# Side-chain replacements in an antibody Fv against a bacterial protein

Our target is a bacterial carboxymuconolactone decarboxylase-like domain-containing protein.

Here is its sequence: MTIEQLLAGMTAKMGREPETMVLLSKINESAVFEHVANQQFAMSGSQIPPKYKLLINLAASAAMGAEKCIGNYTNMALRSGISKEEVVEALLLARFVKASSVMSASTDALRMLANSDK

And here is our starting Fv, with heavy chain (HC) and light chain (LC) each numbered sequentially: VH: EVQLVQSGAEVKKPGESLKISCKGSGYTFTWYNIAWVRQMPGKGLEWMGMIDPESSRTRYSPSFQGQVTISADKSITTAYLQWSSLKASDTAMYYCARASPDIINILAYWGQGTLVTVSS VL: DIVMTQTPLSSPVTLGQPASISCRSSQSLFNFYYINSLSWLQQRPGQPPRLLIYKESTRASGVPDRFSGSGAGTDFTLKISRVEAEDVGVYYCMQDEQLPVTFGGGTKVEIK

A model of the two together, with the target as the first chain:
Amino acid sequence: MTIEQLLAGMTAKMGREPETMVLLSKINESAVFEHVANQQFAMSGSQIPPKYKLLINLAASAAMGAEKCIGNYTNMALRSGISKEEVVEALLLARFVKASSVMSASTDALRMLANSDK
Amino acid sequence: EVQLVQSGAEVKKPGESLKISCKGSGYTFTWYNIAWVRQMPGKGLEWMGMIDPESSRTRYSPSFQGQVTISADKSITTAYLQWSSLKASDTAMYYCARASPDIINILAYWGQGTLVTVSS
Amino acid sequence: DIVMTQTPLSSPVTLGQPASISCRSSQSLFNFYYINSLSWLQQRPGQPPRLLIYKESTRASGVPDRFSGSGAGTDFTLKISRVEAEDVGVYYCMQDEQLPVTFGGGTKVEIK
């Protein structure tokens, strides 16, 4: 598969040109192919059921705020027979994880308050 | 090793009910969907539908929706394909198949097949 | 539904000669993981189907290297570099990009 075929396939699937991959390909084509190979490697493990790998990627994308990835993983999940209820449960788990970071990021503020003479 | 062992051949008359089975072993049964595939005599392969054994949720090909019932009993690691009223046109070989770890719907592991013959 | 069109319907081949089977899909099989969701199955006489190739070109475990897959998007090819007696059977392409899973009509490989 040539870099042109790969980028054309990505464009057709996404409905628009994949700008990050196009730009990377102008600098280093091997990096684009390695990126695809890395994704294949990440999905190749047998220790997690296939449907849960998709739900994990969805939750991680949601916690990071990666809107395009959230949409893509949701579409993939539904095409693979994963339920709307399972998708929402993954999103709710991601919401909790992100919510928890508020408290952990506040440690210096909480230390200041705890050390206050009031 | 992953194995799918199907129930034996059936000879039936039109109008009779039938339930055939597919027992999975050598893997965690609830982790993978089980699909059913029909092969009519001398013909190709047709995906009928699948079940998630964990939730019992099913998906059917539009051609088979309402024609068969797919179910599973995870306590005995067994999936089922069932007709309430057989027709002569249901005469075929029926296979169950399981996904590979890489992709949810790839049919990587196949049962030996169950021949169903429906005739007067 | 994605329609899978397979050619030829029959491929009689002299033992030791190559065989080539073509499969065309009605829609692109390129998925969001940047892979073509195309597999090849072998069905020997009287046997269940066996997975040969998945992700368009990856050989399944235990499949000899004389089998190779190629293609992208909508056009795919299975090649057998040297046909052996045990390769007799029917070969199917299969897509799992979307449900329902659909198959090509099959190609019968036989020794002439």

Every structure and every effect on binding that I describe is computed, and none is measured in a laboratory.

## Round 1

HC I104L/LC F30N is expected to weaken binding. In the parent sequence, meaning our best design so far, LC Phe30 rests against target Leu6, Gly9 and Met10 and makes a backbone hydrogen bond with target Lys13. HC Ile104 has no consistent partner. The variant cannot be placed reliably. A small polar asparagine probably covers that greasy patch poorly, but we cannot separate the two replacements, and we keep neither.

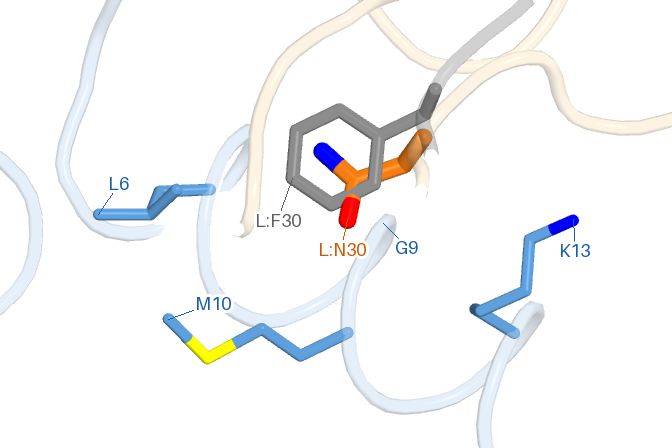
LC F30N, with the old side chain in gray, the new one in orange, and target Leu6, Gly9, Met10 and Lys13 in blue. In every panel, a dashed line is a polar contact in that particular model; only those that persist from model to model count as bonds in the text.

## Round 2

Modeling suggests that, upon HC N105T, the binder retains about the same affinity. The asparagine only grazes target Arg79, and the threonine makes no lasting contact, so there seems to be little at stake. The parent sequence stays.

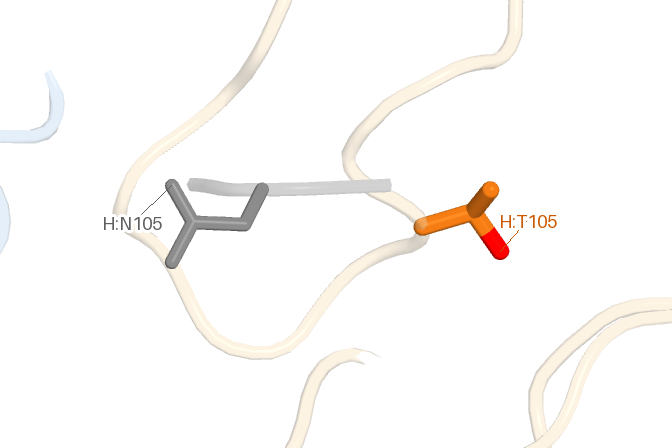
HC N105T, with the old binder laid onto the new pose and no target residue near enough to draw.

## Round 3

The HC D52Y/HC I104F/LC Y34H variant is predicted to be a weaker binder than the parent sequence. It gives up the salt bridge from HC Asp52 to target Lys51, shrinks the LC ring that lies against target Met10 and Val36, and adds bulk to the third HC loop. Any of these could matter, and we have no trustworthy structure to decide among them. We set all three aside.

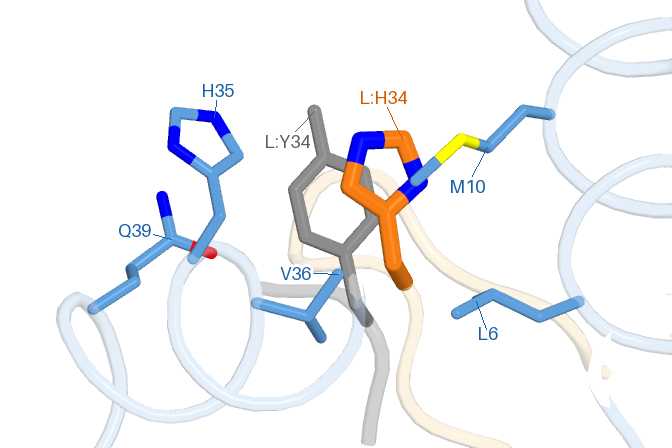
LC Y34H beside target Leu6, Met10, His35, Val36 and Gln39.

## Round 4

The binder with LC E97K should, by prediction, bind less avidly than the parent sequence. LC Glu97 forms a salt bridge with target Lys13, and with lysine in its place no convincing complex emerges. The likely reason is that we have turned an attraction into a repulsion. We keep the glutamate.

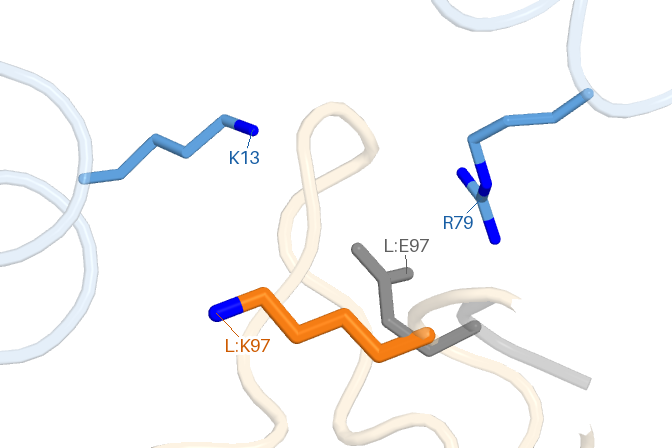
LC E97K with target Lys13 and Arg79.

## Round 5

HC I104T/LC F32E is expected to improve binding. Like the phenylalanine before it, LC Glu32 lies against target Lys13, Asn72 and Met76, but it adds a salt bridge to target Arg79. Neither residue at HC 104 holds a steady contact, and LC Tyr34 slips off target Val36.

An acid near two basic residues is an appealing explanation, though this round alone cannot assign the credit. Both replacements enter the parent sequence.

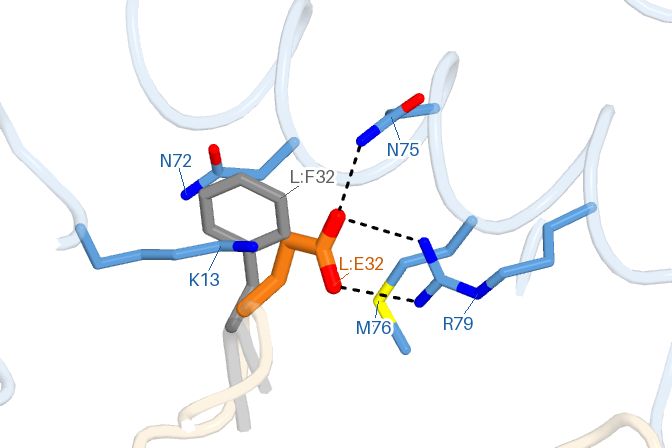
LC F32E among target Lys13, Asn72, Asn75, Met76 and Arg79.

## Round 6

Modeling suggests that, upon HC I103W/LC E32T, the binder loses a great deal of affinity. Its position on the target becomes uncertain, so we have to reason from the old contacts. Threonine cannot reproduce the salt bridge to target Arg79. HC Ile103 only brushes target Met43 and Met76, and there may be no room there for tryptophan. We carry neither forward.

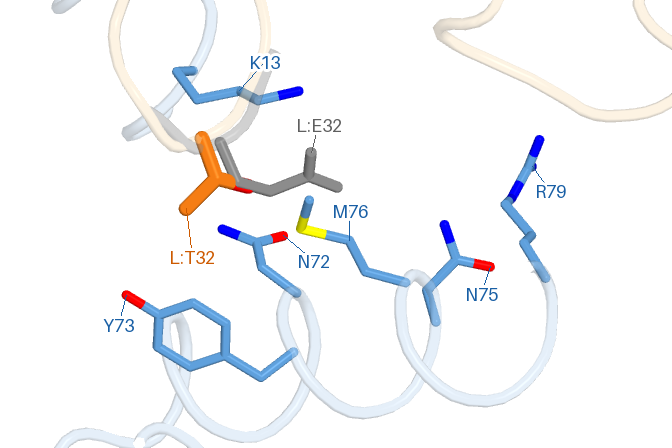
LC E32T facing target Lys13, Asn72, Tyr73, Met76 and Arg79.

## Round 7

The LC Y33R variant is computed to be a weaker binder than the parent sequence. The tyrosine nestles among target Gln39, Met43, Tyr73 and Met76, with a backbone hydrogen bond to Gln39. Arginine keeps only the packing against Gln39 and Met76, and LC Lys55 loses its hydrogen bond to target Gln40.

HC Ile103 picks up target Pro50, Leu54 and Ser80, apparently without compensating. I infer that this largely nonpolar hollow prefers a ring to a charge, and the tyrosine stays.

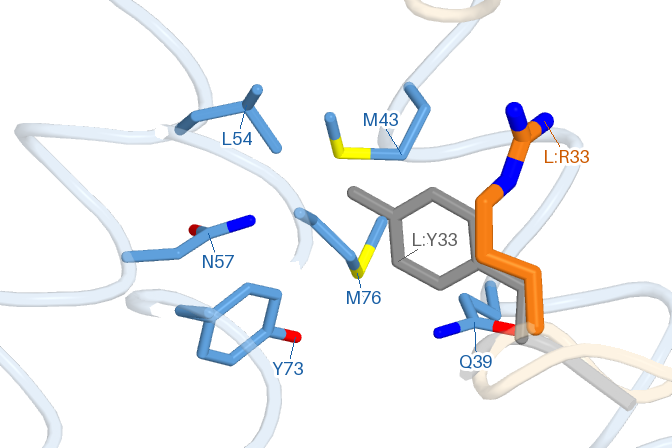
LC Y33R with target Gln39, Met43, Leu54, Asn57, Tyr73 and Met76.

## Round 8

The binder with HC R57K/LC E32G is predicted to bind less avidly than the parent sequence. HC Lys57 still touches target Ser83, while the salt bridge moves from target Glu86 to Glu85. LC Gly32 offers just a backbone hydrogen bond to target Asn72, and LC Glu97 takes over the pairing with target Arg79. HC Asp52 also ends up near the like charge of target Glu86. Losing the LC glutamate is a plausible cost, but the HC replacement may contribute, and we drop both.

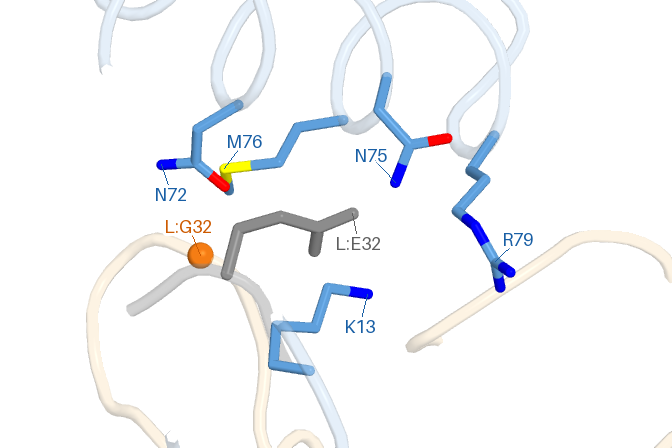
LC E32G next to target Lys13, Asn72, Asn75, Met76 and Arg79.

## Round 9

HC P101D/LC E32F/LC Y34G is expected to weaken binding sharply. Consider what goes. HC Pro101 sits against target Pro50 and makes a backbone hydrogen bond with target Ser80, LC Glu32 pairs with target Arg79, and LC Tyr34 covers target Met10. No dependable arrangement is found for the variant, perhaps because several parts of the interface are disturbed at once. The parent sequence is unchanged.

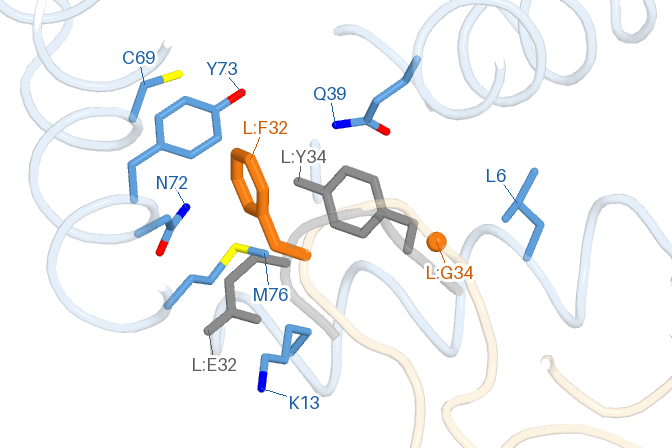
LC E32F/LC Y34G with target Leu6, Lys13, Gln39, Asn72, Tyr73 and Met76.

## Round 10

Modeling suggests that, upon HC W31D, the binder roughly retains its affinity. The tryptophan spans target Gln47 through Pro50, whereas aspartate touches only Pro49. HC Glu54 also lets go of target Lys51 and Tyr52, while HC Pro101 gains target Ser46 and LC Tyr34 regains target Val36. The contacts do not readily explain so even a result, but the large ring appears dispensable. We stay with the parent sequence.

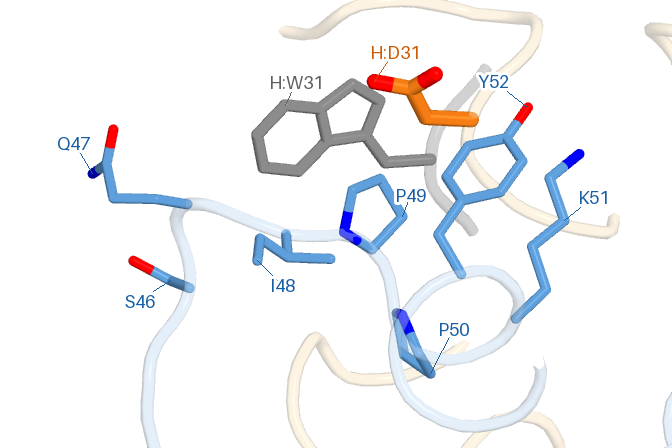
HC W31D along target Ser46 through Tyr52.

## Round 11

The HC D52A/HC D102S/LC K55I variant is predicted to be a far weaker binder than the parent sequence. Beforehand, HC Asp52 pairs with target Lys51, HC Asp102 leans on target Pro50, and LC Lys55 hydrogen-bonds to target Gln40. Afterward, the complex is too uncertain to read. Stripping out these charged groups may well be the problem, but we cannot single one out. All three original residues stay.

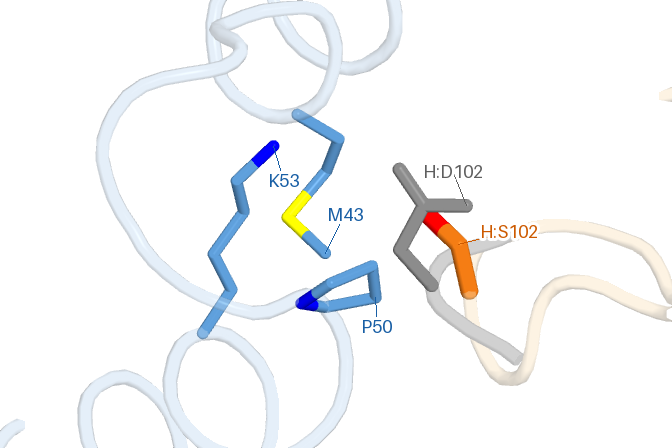
HC D102S near target Met43, Pro50 and Lys53.

## Round 12

The binder with LC E32N is expected to bind less avidly than the parent sequence. Asparagine still meets target Asn72 and Met76, but loses the contact with target Lys13 and the salt bridge to target Arg79. LC Glu97 steps in at that arginine and LC Tyr34 packs more widely, while LC Lys55 releases target Gln40.

Here position 32 changes alone, so we have more direct support for the idea that glutamate's charge and reach matter. We keep it.

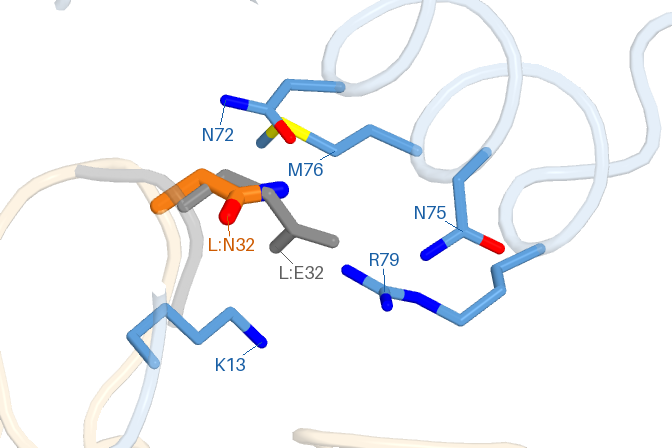
LC E32N among target Lys13, Asn72, Asn75, Met76 and Arg79.

## Round 13

HC I103G is expected to improve binding greatly. The isoleucine makes only glancing contact with target Met43 and Met76, whereas glycine forms backbone hydrogen bonds with target Arg79 and Ser80. Nearby, HC Pro101 gains a main-chain hydrogen bond to the backbone of target Lys51. Some packing is lost, including HC Tyr32 on target Pro50 and LC Tyr33 on target Tyr73.

Why would removing a side chain help? Glycine's small size and flexibility probably let the loop settle closer to the target. This variant becomes the parent sequence.

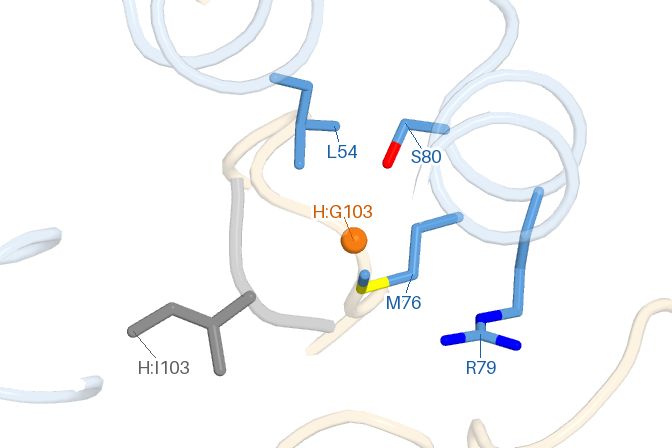
HC I103G, with the old binder laid onto the new pose, beside target Leu54, Met76, Arg79 and Ser80.

## Round 14

Modeling suggests that, upon HC W31H/HC T104I/LC I35T, the binder gains affinity. The pose shifts. Where HC Thr104 only skims target Ser80, isoleucine fits against target Pro50, Lys51, Ser80 and Ile82. HC His31 keeps just target Pro49, and LC Thr35 sits more firmly on target Gln40. HC Arg59 gains a hydrogen bond to the backbone of target Gly81, while HC Glu54 loses target Lys51 and Tyr52.

Notice that HC Ile104 is our starting residue, which at first has no steady partner. The neighboring glycine may now let it reach the surface, although no replacement is tested alone here. We carry all three forward.

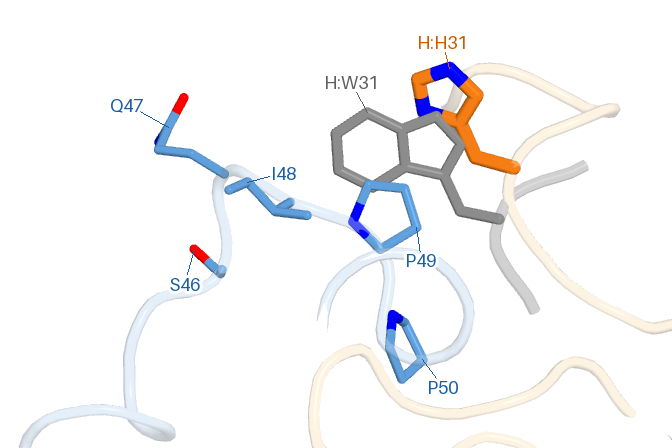
HC W31H alongside target Ser46 through Pro50.

## Round 15

The HC P101M/HC I104Q variant is computed to be a much weaker binder than the parent sequence. The binder shifts again. HC 101 trades target Ser46 for target Lys51, and HC Gln104 hardly reaches target Ser80, giving up the isoleucine's packing. HC Arg59 and HC Asn105 lose their hydrogen bonds to the target backbone. Both the proline's rigidity and the isoleucine's nonpolar bulk may help seat this loop, and we retain them.

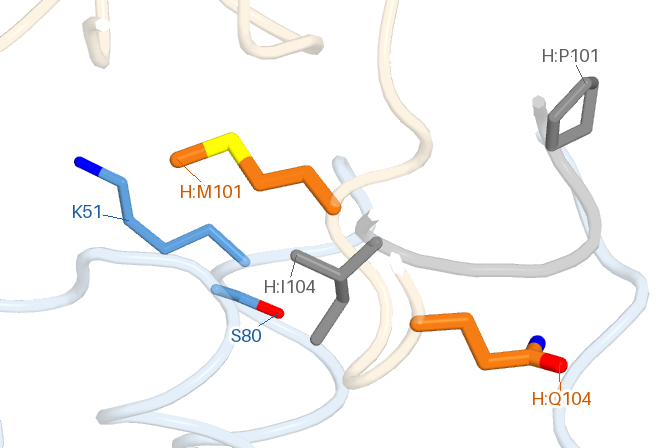
HC P101M/HC I104Q, with the old binder laid onto the new pose, near target Lys51 and Ser80.

## Round 16

The binder with HC D102E is predicted to bind about as avidly as the parent sequence. Aspartate lightly touches target Ser44, and glutamate does little more against target Met43 and Ser44. With the charge preserved and the contact marginal, the extra length seems to matter little. We keep the aspartate.

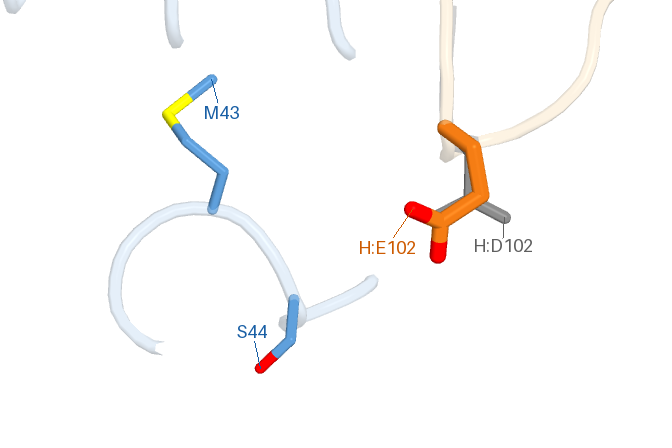
HC D102E with target Met43 and Ser44.

## What this target wants from a binder

The best design overall is the one from round 14, which is predicted to bind far better than the start, with a confidently modeled interface. Its net replacements are HC W31H/HC I103G/LC F32E/LC I35T.

Here is its sequence: VH: EVQLVQSGAEVKKPGESLKISCKGSGYTFTHYNIAWVRQMPGKGLEWMGMIDPESSRTRYSPSFQGQVTISADKSITTAYLQWSSLKASDTAMYYCARASPDGINILAYWGQGTLVTVSS VL: DIVMTQTPLSSPVTLGQPASISCRSSQSLFNEYYTNSLSWLQQRPGQPPRLLIYKESTRASGVPDRFSGSGAGTDFTLKISRVEAEDVGVYYCMQDEQLPVTFGGGTKVEIK

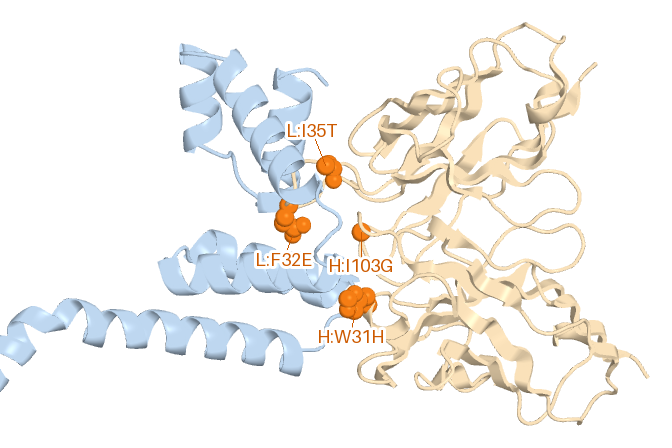
The whole final complex, with the target in pale blue, the binder in pale orange and the side chains that differ from the start as orange spheres.

On the light chain, the predictions favor aromatic rings at LC 30, 33 and 34, covering the target helices around Leu6, Met10, Val36, Met43 and Met76. The evidence is cleanest for LC Tyr33, the only one replaced alone. They also favor glutamates at LC 32 and 97, facing target Lys13 and Arg79.

On the heavy chain, they favor glycine at HC 103. Alongside it, though on evidence from combined replacements, they favor proline at HC 101, a nonpolar isoleucine at HC 104 against target Pro50 and Ile82, and an acid at HC 52 for target Lys51. HC 31, 102 and 105 appear tolerant of the single replacements tried.

Finally, the predictions argue against a positive charge at LC 33 or 97, against a short neutral residue at LC 32, and against bulk at HC 103, where this target seems to prefer the binder's bare backbone.